Antibody variants against the PX domain of sorting nexin-41

The target was the PX domain of Candida albicans sorting nexin-41: NDSQLQVDIINSEKLVNSSVIVYTIELSSPTTKIVVKRRYSEFKSLRDNLLKLFPTLIIPPIPEKHSILSYLLNTINHSHEISIIEMRKRYFKMFLDDLIFQSDYKLKNCPLLHKFFDPNYELC

The starting antibody Fv, with VH and VL each numbered sequentially, was: VH: EVQLVQSGAEVKKPGSSVKVSCKASGYNFTDLFLHWVRQAPGQGLEWIGEITAFDDTIKYNQKFKDRATLTVDKSTSTAYMELSSLRSEDTAVYYCARRPAPFWRVEKNVWGQGTLVTVSS VL: DIQMTQSPSSVSASVGDRVTITCKASQSVYGYLAWYQQKPGKSPKLLIYKALNLQSGVPSRFSDSGSGTDFTLTISSLQPEDFATYFCQQLYSSPFTFGGGTKVEIK

Predicted structure:
């Protein structure tokens, strides 16, 4: 019962005086939970660096930060911004699920993955 | 077996500096987040700072920011803490320790044996 | 800085007693809390890290509870080797502050 980890993207919020969206990540077990806040660039940095360190790792892509389709949807209809954010949360969850539940112990010991779940560190 | 082995005790005069070493063995050194903590005689524990061996990122306790310097030497798997402008209240046992991982089973978390630094005139 | 208020500062107890130590954080540290045991002349030893509770080799008589701001370390049946000083540490926000410690003494 104590080995049942779950990861969820439980919130998203725009930073004050910024266009940056920050996603709240919860990693939980039956006995505890930890919470970190990460922006898109930190997900991208983690993914890019993990693929360099582990070139045989198969993980889902994350959505591109700025696409012509996203721009057109935002220009035409502001309600689509909410849909894009929810889509990003789904891809981010899928991405983290794959990393956390990989059986490779070298990935589990990777300091980049530990930093990602540490609120005191940022990934560039 | 995983170990953190520190340099020996030092006696220093006020105004001087001390550099304490902490050699890691049994670890992949670049995986380590290393804390430096001190304990004055009969007192509690005081966090000095932390260095990430992977990329040399450092967090300092603001109290020590102007006097403490944390470094690592990856080629020797050794971390260093230097404290300058020593005063008598800096007399303490100085520890290096691996910061506990937030999740996943990893290598055993250990502390160095401690380095007594005595500052007296 | 997050202040960690640990109580009591000392407790006198007998072998077999149940001992409870508390730590209170000045703001939420979620599950980023560790408990250490320190015997005289020795370095601290990690007992429990609340975040994932994965530390092996710690006797089952040690347990912790709480999250957020209020945390408790319990020794269900005190053994002779448990007479030591116990510290909590928050690992949520630097500086990673310690509680003031609780000395568990023989009665």
């Amino acid at each position: 019962n104590d080995s049942q980890l779950q990861v969820d993207i439980i919130n998203s919020e725009k930073l004050v005086n910024s266009s940056v969206i920050v996603y709240t990540i919860e990693l939980s077990s039956p006995t505890t939970k930890i919470v970190v806040k990460r922006r898109y660039s930190e997900f991208k940095s983690l993914r890019d660096n993990l693929l360099k360190l582990f070139p045989t790792l198969i993980i889902p892509p994350i959505p591109e930060k700025h696409s012509i389709l996203s721009y057109l949807l935002n220009t035409i209809n502001h309600s689509h911004e909410i849909s894009i954010i929810e889509m990003r949360k789904r891809y981010f969850k899928m991405f983290l699920d794959d990393l956390i539940f990989q059986s490779d112990y070298k990935l589990k010991n990777c300091p980049l993955l530990h930093k990602f779940f540490d609120p005191n560190y940022e990934l560039c | 077996e995983v170990q953190l082995v520190q340099s020996g005790a030092e006696v220093k005069k006020p105004g001087s500096s001390v550099k304490v070493s902490c050699k890691a063995s049994g670890y992949n050194f670049t995986d380590l987040f290393l804390h430096w903590v001190r304990q004055a005689p009969g007192q509690g524990l005081e966090w000095i700072g932390e260095i990430t061996a992977f990329d040399d990122t450092i967090k300092y306790n603001q109290k020590f920011k102007d006097r403490a310097t944390l470094t690592v030497d990856k080629s020797t798997s050794t971390a260093y803490m230097e404290l300058s402008s020593l005063r008598s209240e800096d007399t303490a046992v100085y520890y290096c320790a691996r910061r506990p991982a937030p999740f996943w089973r990893v290598e055993k978390n250990v502390w160095g044996q401690g380095t007594l630094v005595t500052v007296s005139s | 800085d997050i202040q960690m208020t640990q109580s009591p500062s000392s407790v006198s107890a007998s072998v077999g007693d149940r001992v409870t130590i508390t730590c209170k954080a000045s703001q939420s540290v979620y599950g980023y809390l560790a408990w250490y045991q320190q015997k005289p002349g020795k370095s601290p030893k990690l007992l429990i890290y609340k975040a994932l509770n994965l530390q092996s080799g710690v006797p089952s008589r040690f347990s912790d509870s709480g999250s957020g701001t209020d945390f408790t370390l319990t020794i269900s049946s005190l053994q002779p080797e448990d007479f030591a000083t116990y510290f909590c540490q928050q690992l949520y926000s630097s500086p990673f502050t310690f509680g003031g410690g609780t000395k568990v003494e023989i009665k």

All structures, and all judgments of whether a substitution strengthened, weakened or preserved binding, were computed rather than measured.

1. Glutamate in place of VH Phe33 (CDR-H1) and phenylalanine in place of VL Tyr32 (CDR-L1) gave far lower predicted affinity. Phe33 had rested against target Pro111, His114, Lys115 and Tyr121, while Tyr32 had hydrogen-bonded to the backbone of target Phe117. The variant could not be placed reliably, so a buried charge and a missing hydroxyl were only plausible causes. The starting antibody remained the working design.

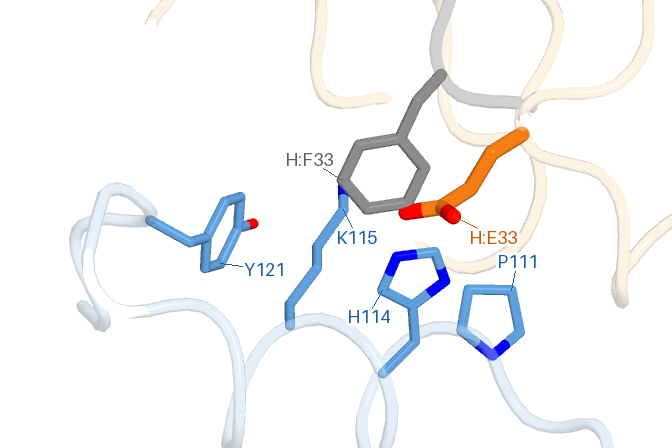
Glutamate in place of VH Phe33, with the old side chain gray, the new one orange, and target Pro111, His114, Lys115 and Tyr121 blue. Here and below, any dashes link polar atoms that lie close in one sampled model; the text goes by what most predictions agree on, which may be fewer bonds.

2. With glycine in place of VL Ser93 and threonine in place of VL Ser94, both in CDR-L3, the antibody was expected to be a stronger binder and became the working design. Position 93 still only grazed target Asn120, and position 94 kept its backbone hydrogen bond to it, so local contacts did not explain the gain. Among shifts elsewhere, VH Phe54 reached target Leu53, and VH Phe103 exchanged target Ile34 for Ile100 and Leu113.

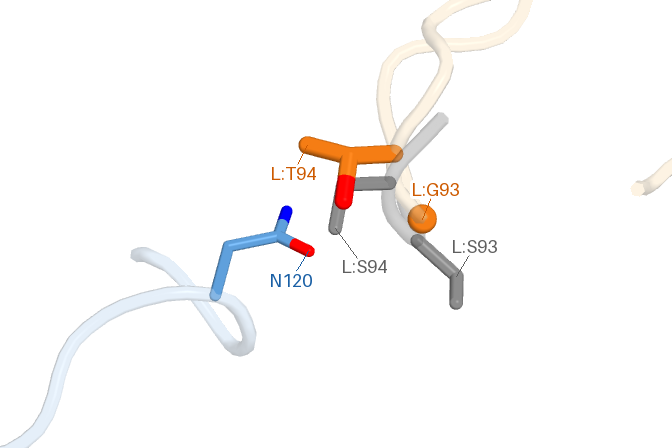
Glycine and threonine in place of VL Ser93 and Ser94, beside target Asn120.

3. Valine in place of VH Phe33, with leucine in place of VH Pro100 (CDR-H3), lowered predicted affinity sharply, and neither was kept. Valine held none of the ring's contacts with target Pro111, His114, Lys115 and Tyr121, probably because it was too short. Position 100 made no lasting target contact in either form, although removing proline may have altered the loop.

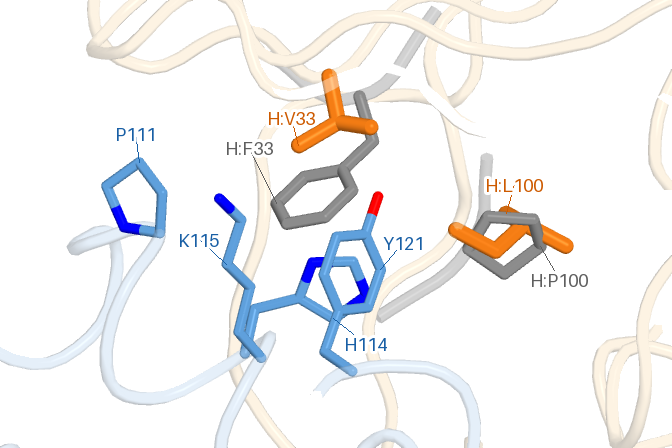
Valine and leucine in place of VH Phe33 and Pro100, with target Pro111, His114, Lys115 and Tyr121.

4. Leucine in place of VH Phe103 (CDR-H3) and aspartate in place of VL Gly31 (CDR-L1) were expected to make a much weaker binder and were dropped. Phenylalanine had lain against target Ile100, Leu113 and Phe117, whereas leucine met Leu27 and Phe117. Aspartate touched target Thr32 and bonded to the Lys33 backbone, but glycine's backbone-to-backbone pairing was gone. Either poorer hydrophobic filling or that lost pairing could have been responsible.

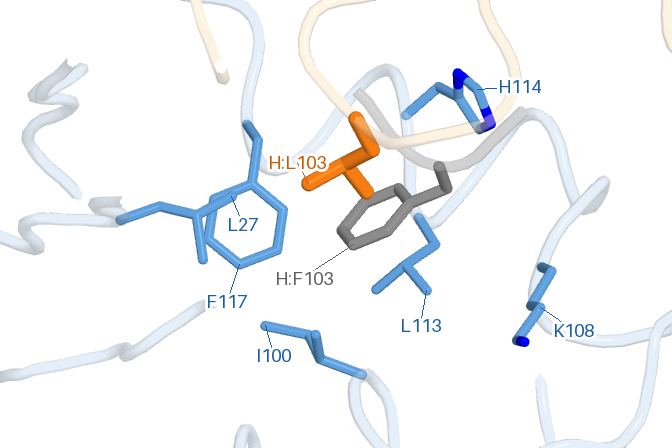
Leucine in place of VH Phe103, among target Leu27, Ile100, Leu113 and Phe117.

5. This step put glutamine in place of VH Phe33, serine in place of VH Lys59 (CDR-H2), asparagine in place of VL Lys50 (CDR-L2) and leucine in place of VL Thr94. Predicted affinity was far lower, and the working design stood. Lys59 and Lys50 had bonded to the target backbone at Asn120 and Thr31, respectively. No dependable structure emerged, but steps 1 and 3 made the loss of Phe33 a reasonable suspect.

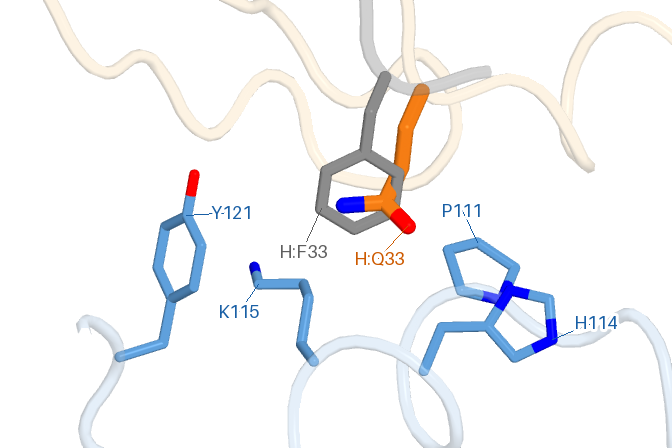
Glutamine in place of VH Phe33, with target Pro111, His114, Lys115 and Tyr121.

6. Glutamate in place of VL Lys50 left predicted affinity essentially unchanged and was not adopted. Lysine's hydrogen bond to target Thr31 and contact with Thr32 gave way to contact with Ile34, while VL Leu52 took up target Thr32. Tolerance of the reversal suggested that a positive charge mattered little here.

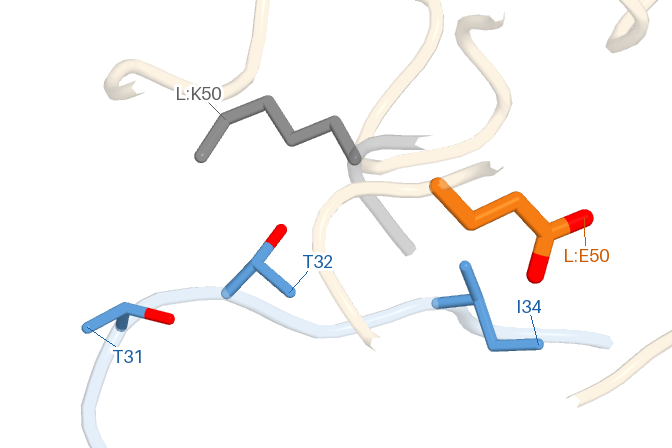
Glutamate in place of VL Lys50, near target Thr31, Thr32 and Ile34.

7. With glutamine in place of VH Trp104 (CDR-H3), predicted affinity was higher, and the substitution was carried forward. Tryptophan had leaned on target Asn109 and His114, and glutamine retained only His114. A smaller, polar side chain may have suited these polar neighbours better, or allowed the antibody to settle differently, since VL Leu52 now met target Ser29 and Thr32.

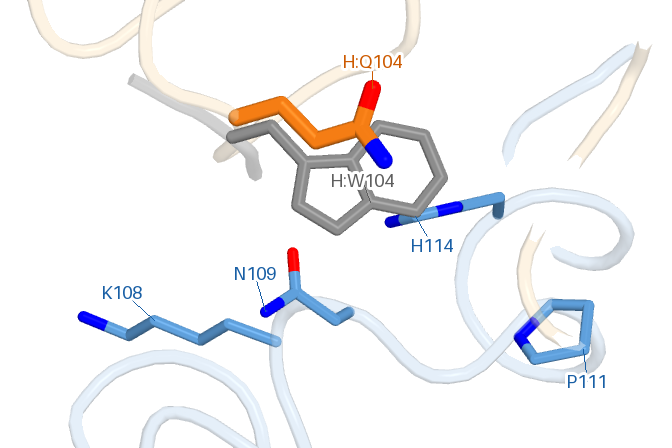
Glutamine in place of VH Trp104, near target Lys108, Asn109, Pro111 and His114.

8. Glycine in place of VH Gln104 came with serine in place of VL Gly31, tryptophan in place of VL Tyr32 and serine in place of VL Gly93. The result was expected to be a weaker binder and was set aside. Gly104 only brushed target His114, and Trp32 lay against target Ile34, Asp118 and Pro119 without tyrosine's hydrogen bonds to the Val35 and Phe117 backbone. These losses seemed the likelier causes, because Ser31 preserved the pairing with target Lys33 and Ser93 remained peripheral.

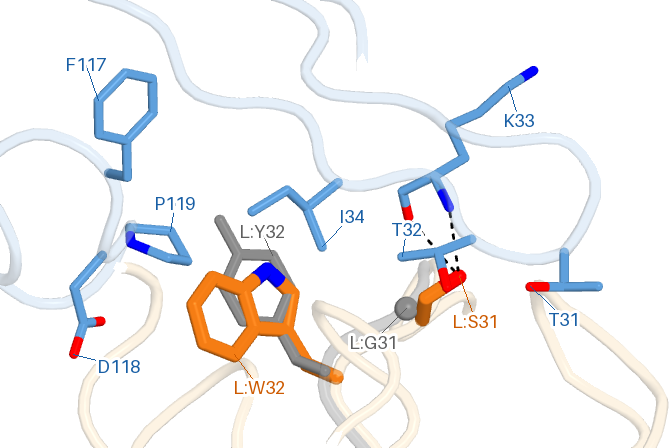
Serine and tryptophan in place of VL Gly31 and Tyr32, with target Lys33, Ile34, Phe117, Asp118 and Pro119.

9. Valine in place of VL Leu52 (CDR-L2) made little difference to predicted affinity, so leucine stayed. Valine kept contact with target Leu5 and Leu27 but not with Ser28, Ser29 or Thr32, which implied that those polar neighbours contributed little.

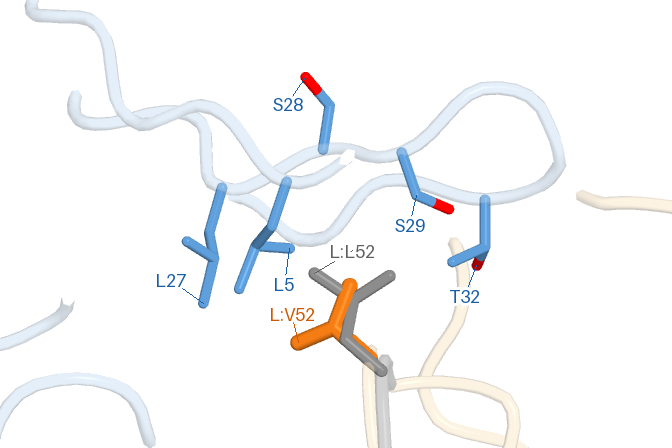
Valine in place of VL Leu52, with target Leu5, Leu27, Ser28, Ser29 and Thr32.

10. Phenylalanine in place of VH Thr57 (CDR-H2), tyrosine in place of VH Lys59, threonine in place of VH Gln104 and methionine in place of VL Tyr32 together gave much lower predicted affinity. None was retained. Thr57 and Lys59 had both touched target Tyr121, where added rings might have caused crowding, and methionine lacked tyrosine's hydroxyl. Without a trustworthy model of the complex, the cause stayed unresolved.

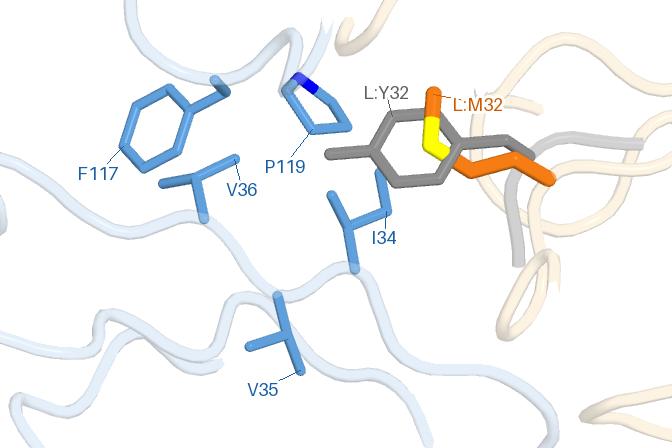
Methionine in place of VL Tyr32, near target Ile34, Val35, Phe117 and Pro119.

11. A variant with phenylalanine in place of VH Asp31 (CDR-H1) was expected to be a weaker binder and went no further. Aspartate had touched target Asn109, and the ring extended this to Cys110 and Pro111. The broader contact did not account for the decline, though the site may favor a small or polar residue.

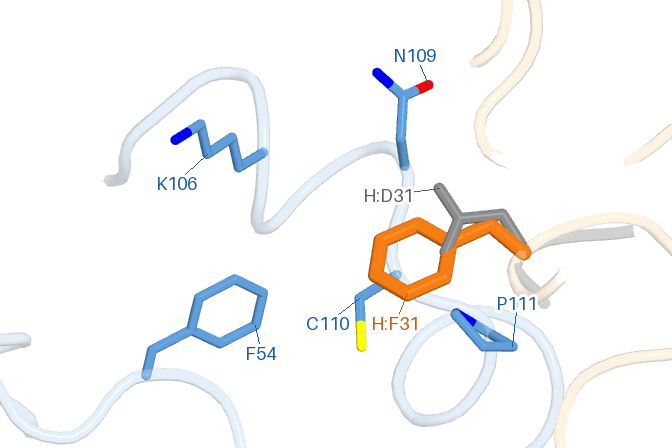
Phenylalanine in place of VH Asp31, beside target Asn109, Cys110 and Pro111.

12. Asparagine in place of VL Leu54 (CDR-L2) and isoleucine in place of VL Tyr92 (CDR-L3) reduced predicted affinity, leaving the working design as it was. Position 54 gave up only a glancing contact with target Asp2. Ile92 preserved the backbone hydrogen bond to target Asn120 but lost the packing against Pro119, perhaps the greater cost, as aromatic rings pair well with proline.

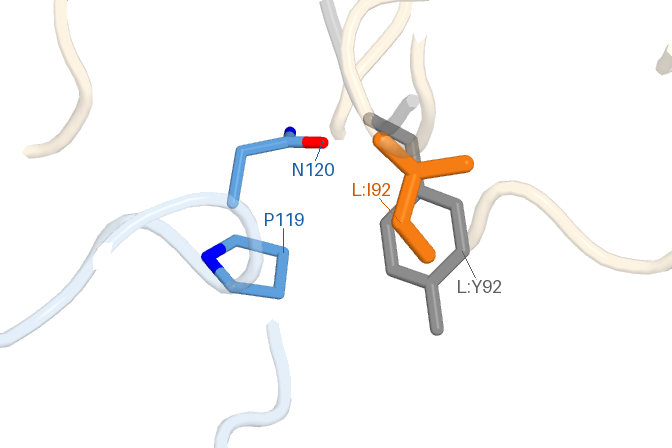
Isoleucine in place of VL Tyr92, beside target Pro119 and Asn120.

13. This step combined valine in place of VH Thr52 and leucine in place of VH Phe54 (both CDR-H2) with glycine in place of VL Tyr30 (CDR-L1) and asparagine in place of VL Lys50. Predicted affinity was higher, and all entered the working design. Val52 traded a hydrogen bond to target Tyr121 for nonpolar contact, and Leu54 still met target Leu53, Pro111 and Leu112. Gly30 relinquished target Val35, while Asn50 stayed against target Thr32. The backbone of VH Pro102 gained a hydrogen bond to target His114, suggesting a better overall fit, but no single substitution could be credited.

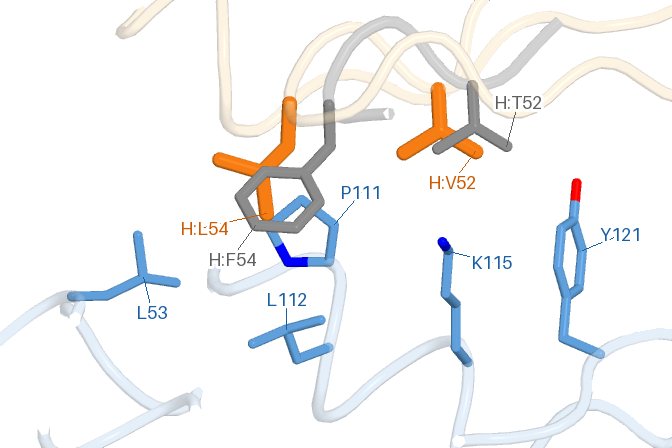
Valine and leucine in place of VH Thr52 and Phe54, with target Leu53, Pro111, Leu112, Lys115 and Tyr121.

14. Asparagine in place of VL Tyr32 and lysine in place of VL Asn50 were expected to yield a far weaker binder and were discarded. Tyrosine had bridged target Ile34 and Pro119 and bonded to the Phe117 backbone, whereas asparagine scarcely reached Ile34. Lys50 exchanged contact with target Thr32 for a backbone hydrogen bond to Thr31. Since earlier working designs had carried that lysine, losing Tyr32 was the more probable cause.

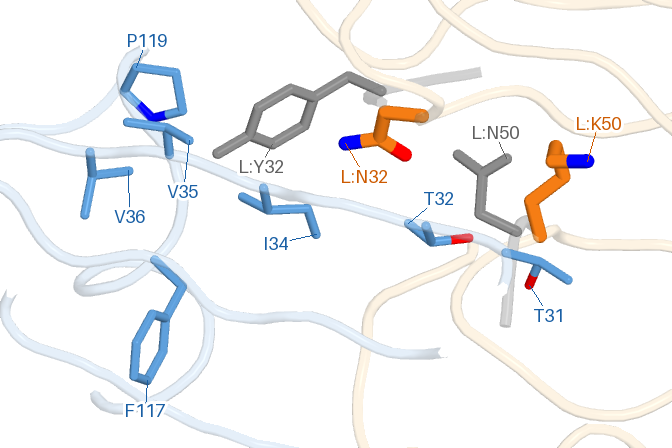
Asparagine and lysine in place of VL Tyr32 and Asn50, with target Thr31, Thr32, Ile34, Phe117 and Pro119.

The best design came from step 13, and its predicted affinity was far higher than that of the starting antibody. It carried VH Val52, Leu54 and Gln104, and VL Gly30, Asn50, Gly93 and Thr94: VH: EVQLVQSGAEVKKPGSSVKVSCKASGYNFTDLFLHWVRQAPGQGLEWIGEIVALDDTIKYNQKFKDRATLTVDKSTSTAYMELSSLRSEDTAVYYCARRPAPFQRVEKNVWGQGTLVTVSS VL: DIQMTQSPSSVSASVGDRVTITCKASQSVGGYLAWYQQKPGKSPKLLIYNALNLQSGVPSRFSDSGSGTDFTLTISSLQPEDFATYFCQQLYGTPFTFGGGTKVEIK

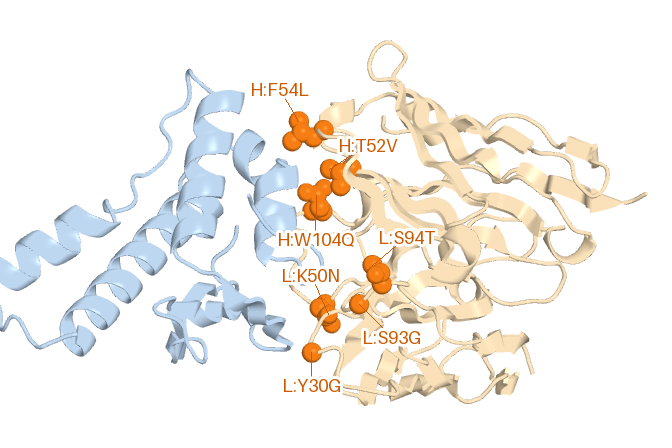
The whole final complex, with the target pale blue, the antibody pale orange and side chains that differ from the start as orange spheres.

The predictions favored an interface carried by aromatic rings: VH Phe33 against target Pro111, His114, Lys115 and Tyr121; VH Phe103 among target Ile100, Leu113 and Phe117; and VL Tyr32 and Tyr92 around target Pro119. Every variant that replaced one was expected to bind more weakly, although none tested such a substitution alone. Polar support came from salt bridges joining VH Asp55 to target Lys115 and VH Arg99 to target Asp118, and from backbone hydrogen bonds joining VL Gly31 to target Lys33 and CDR-L3 to target Asn120.

Around this core, the predictions preferred glutamine to tryptophan at VH 104, accepted aliphatic side chains at VH 52 and 54, and allowed some freedom at VL 50 and 52. They argued against removing the central rings, giving up the hydrogen bond from VL Tyr32 to the target backbone, or adding aromatic bulk at VH 31.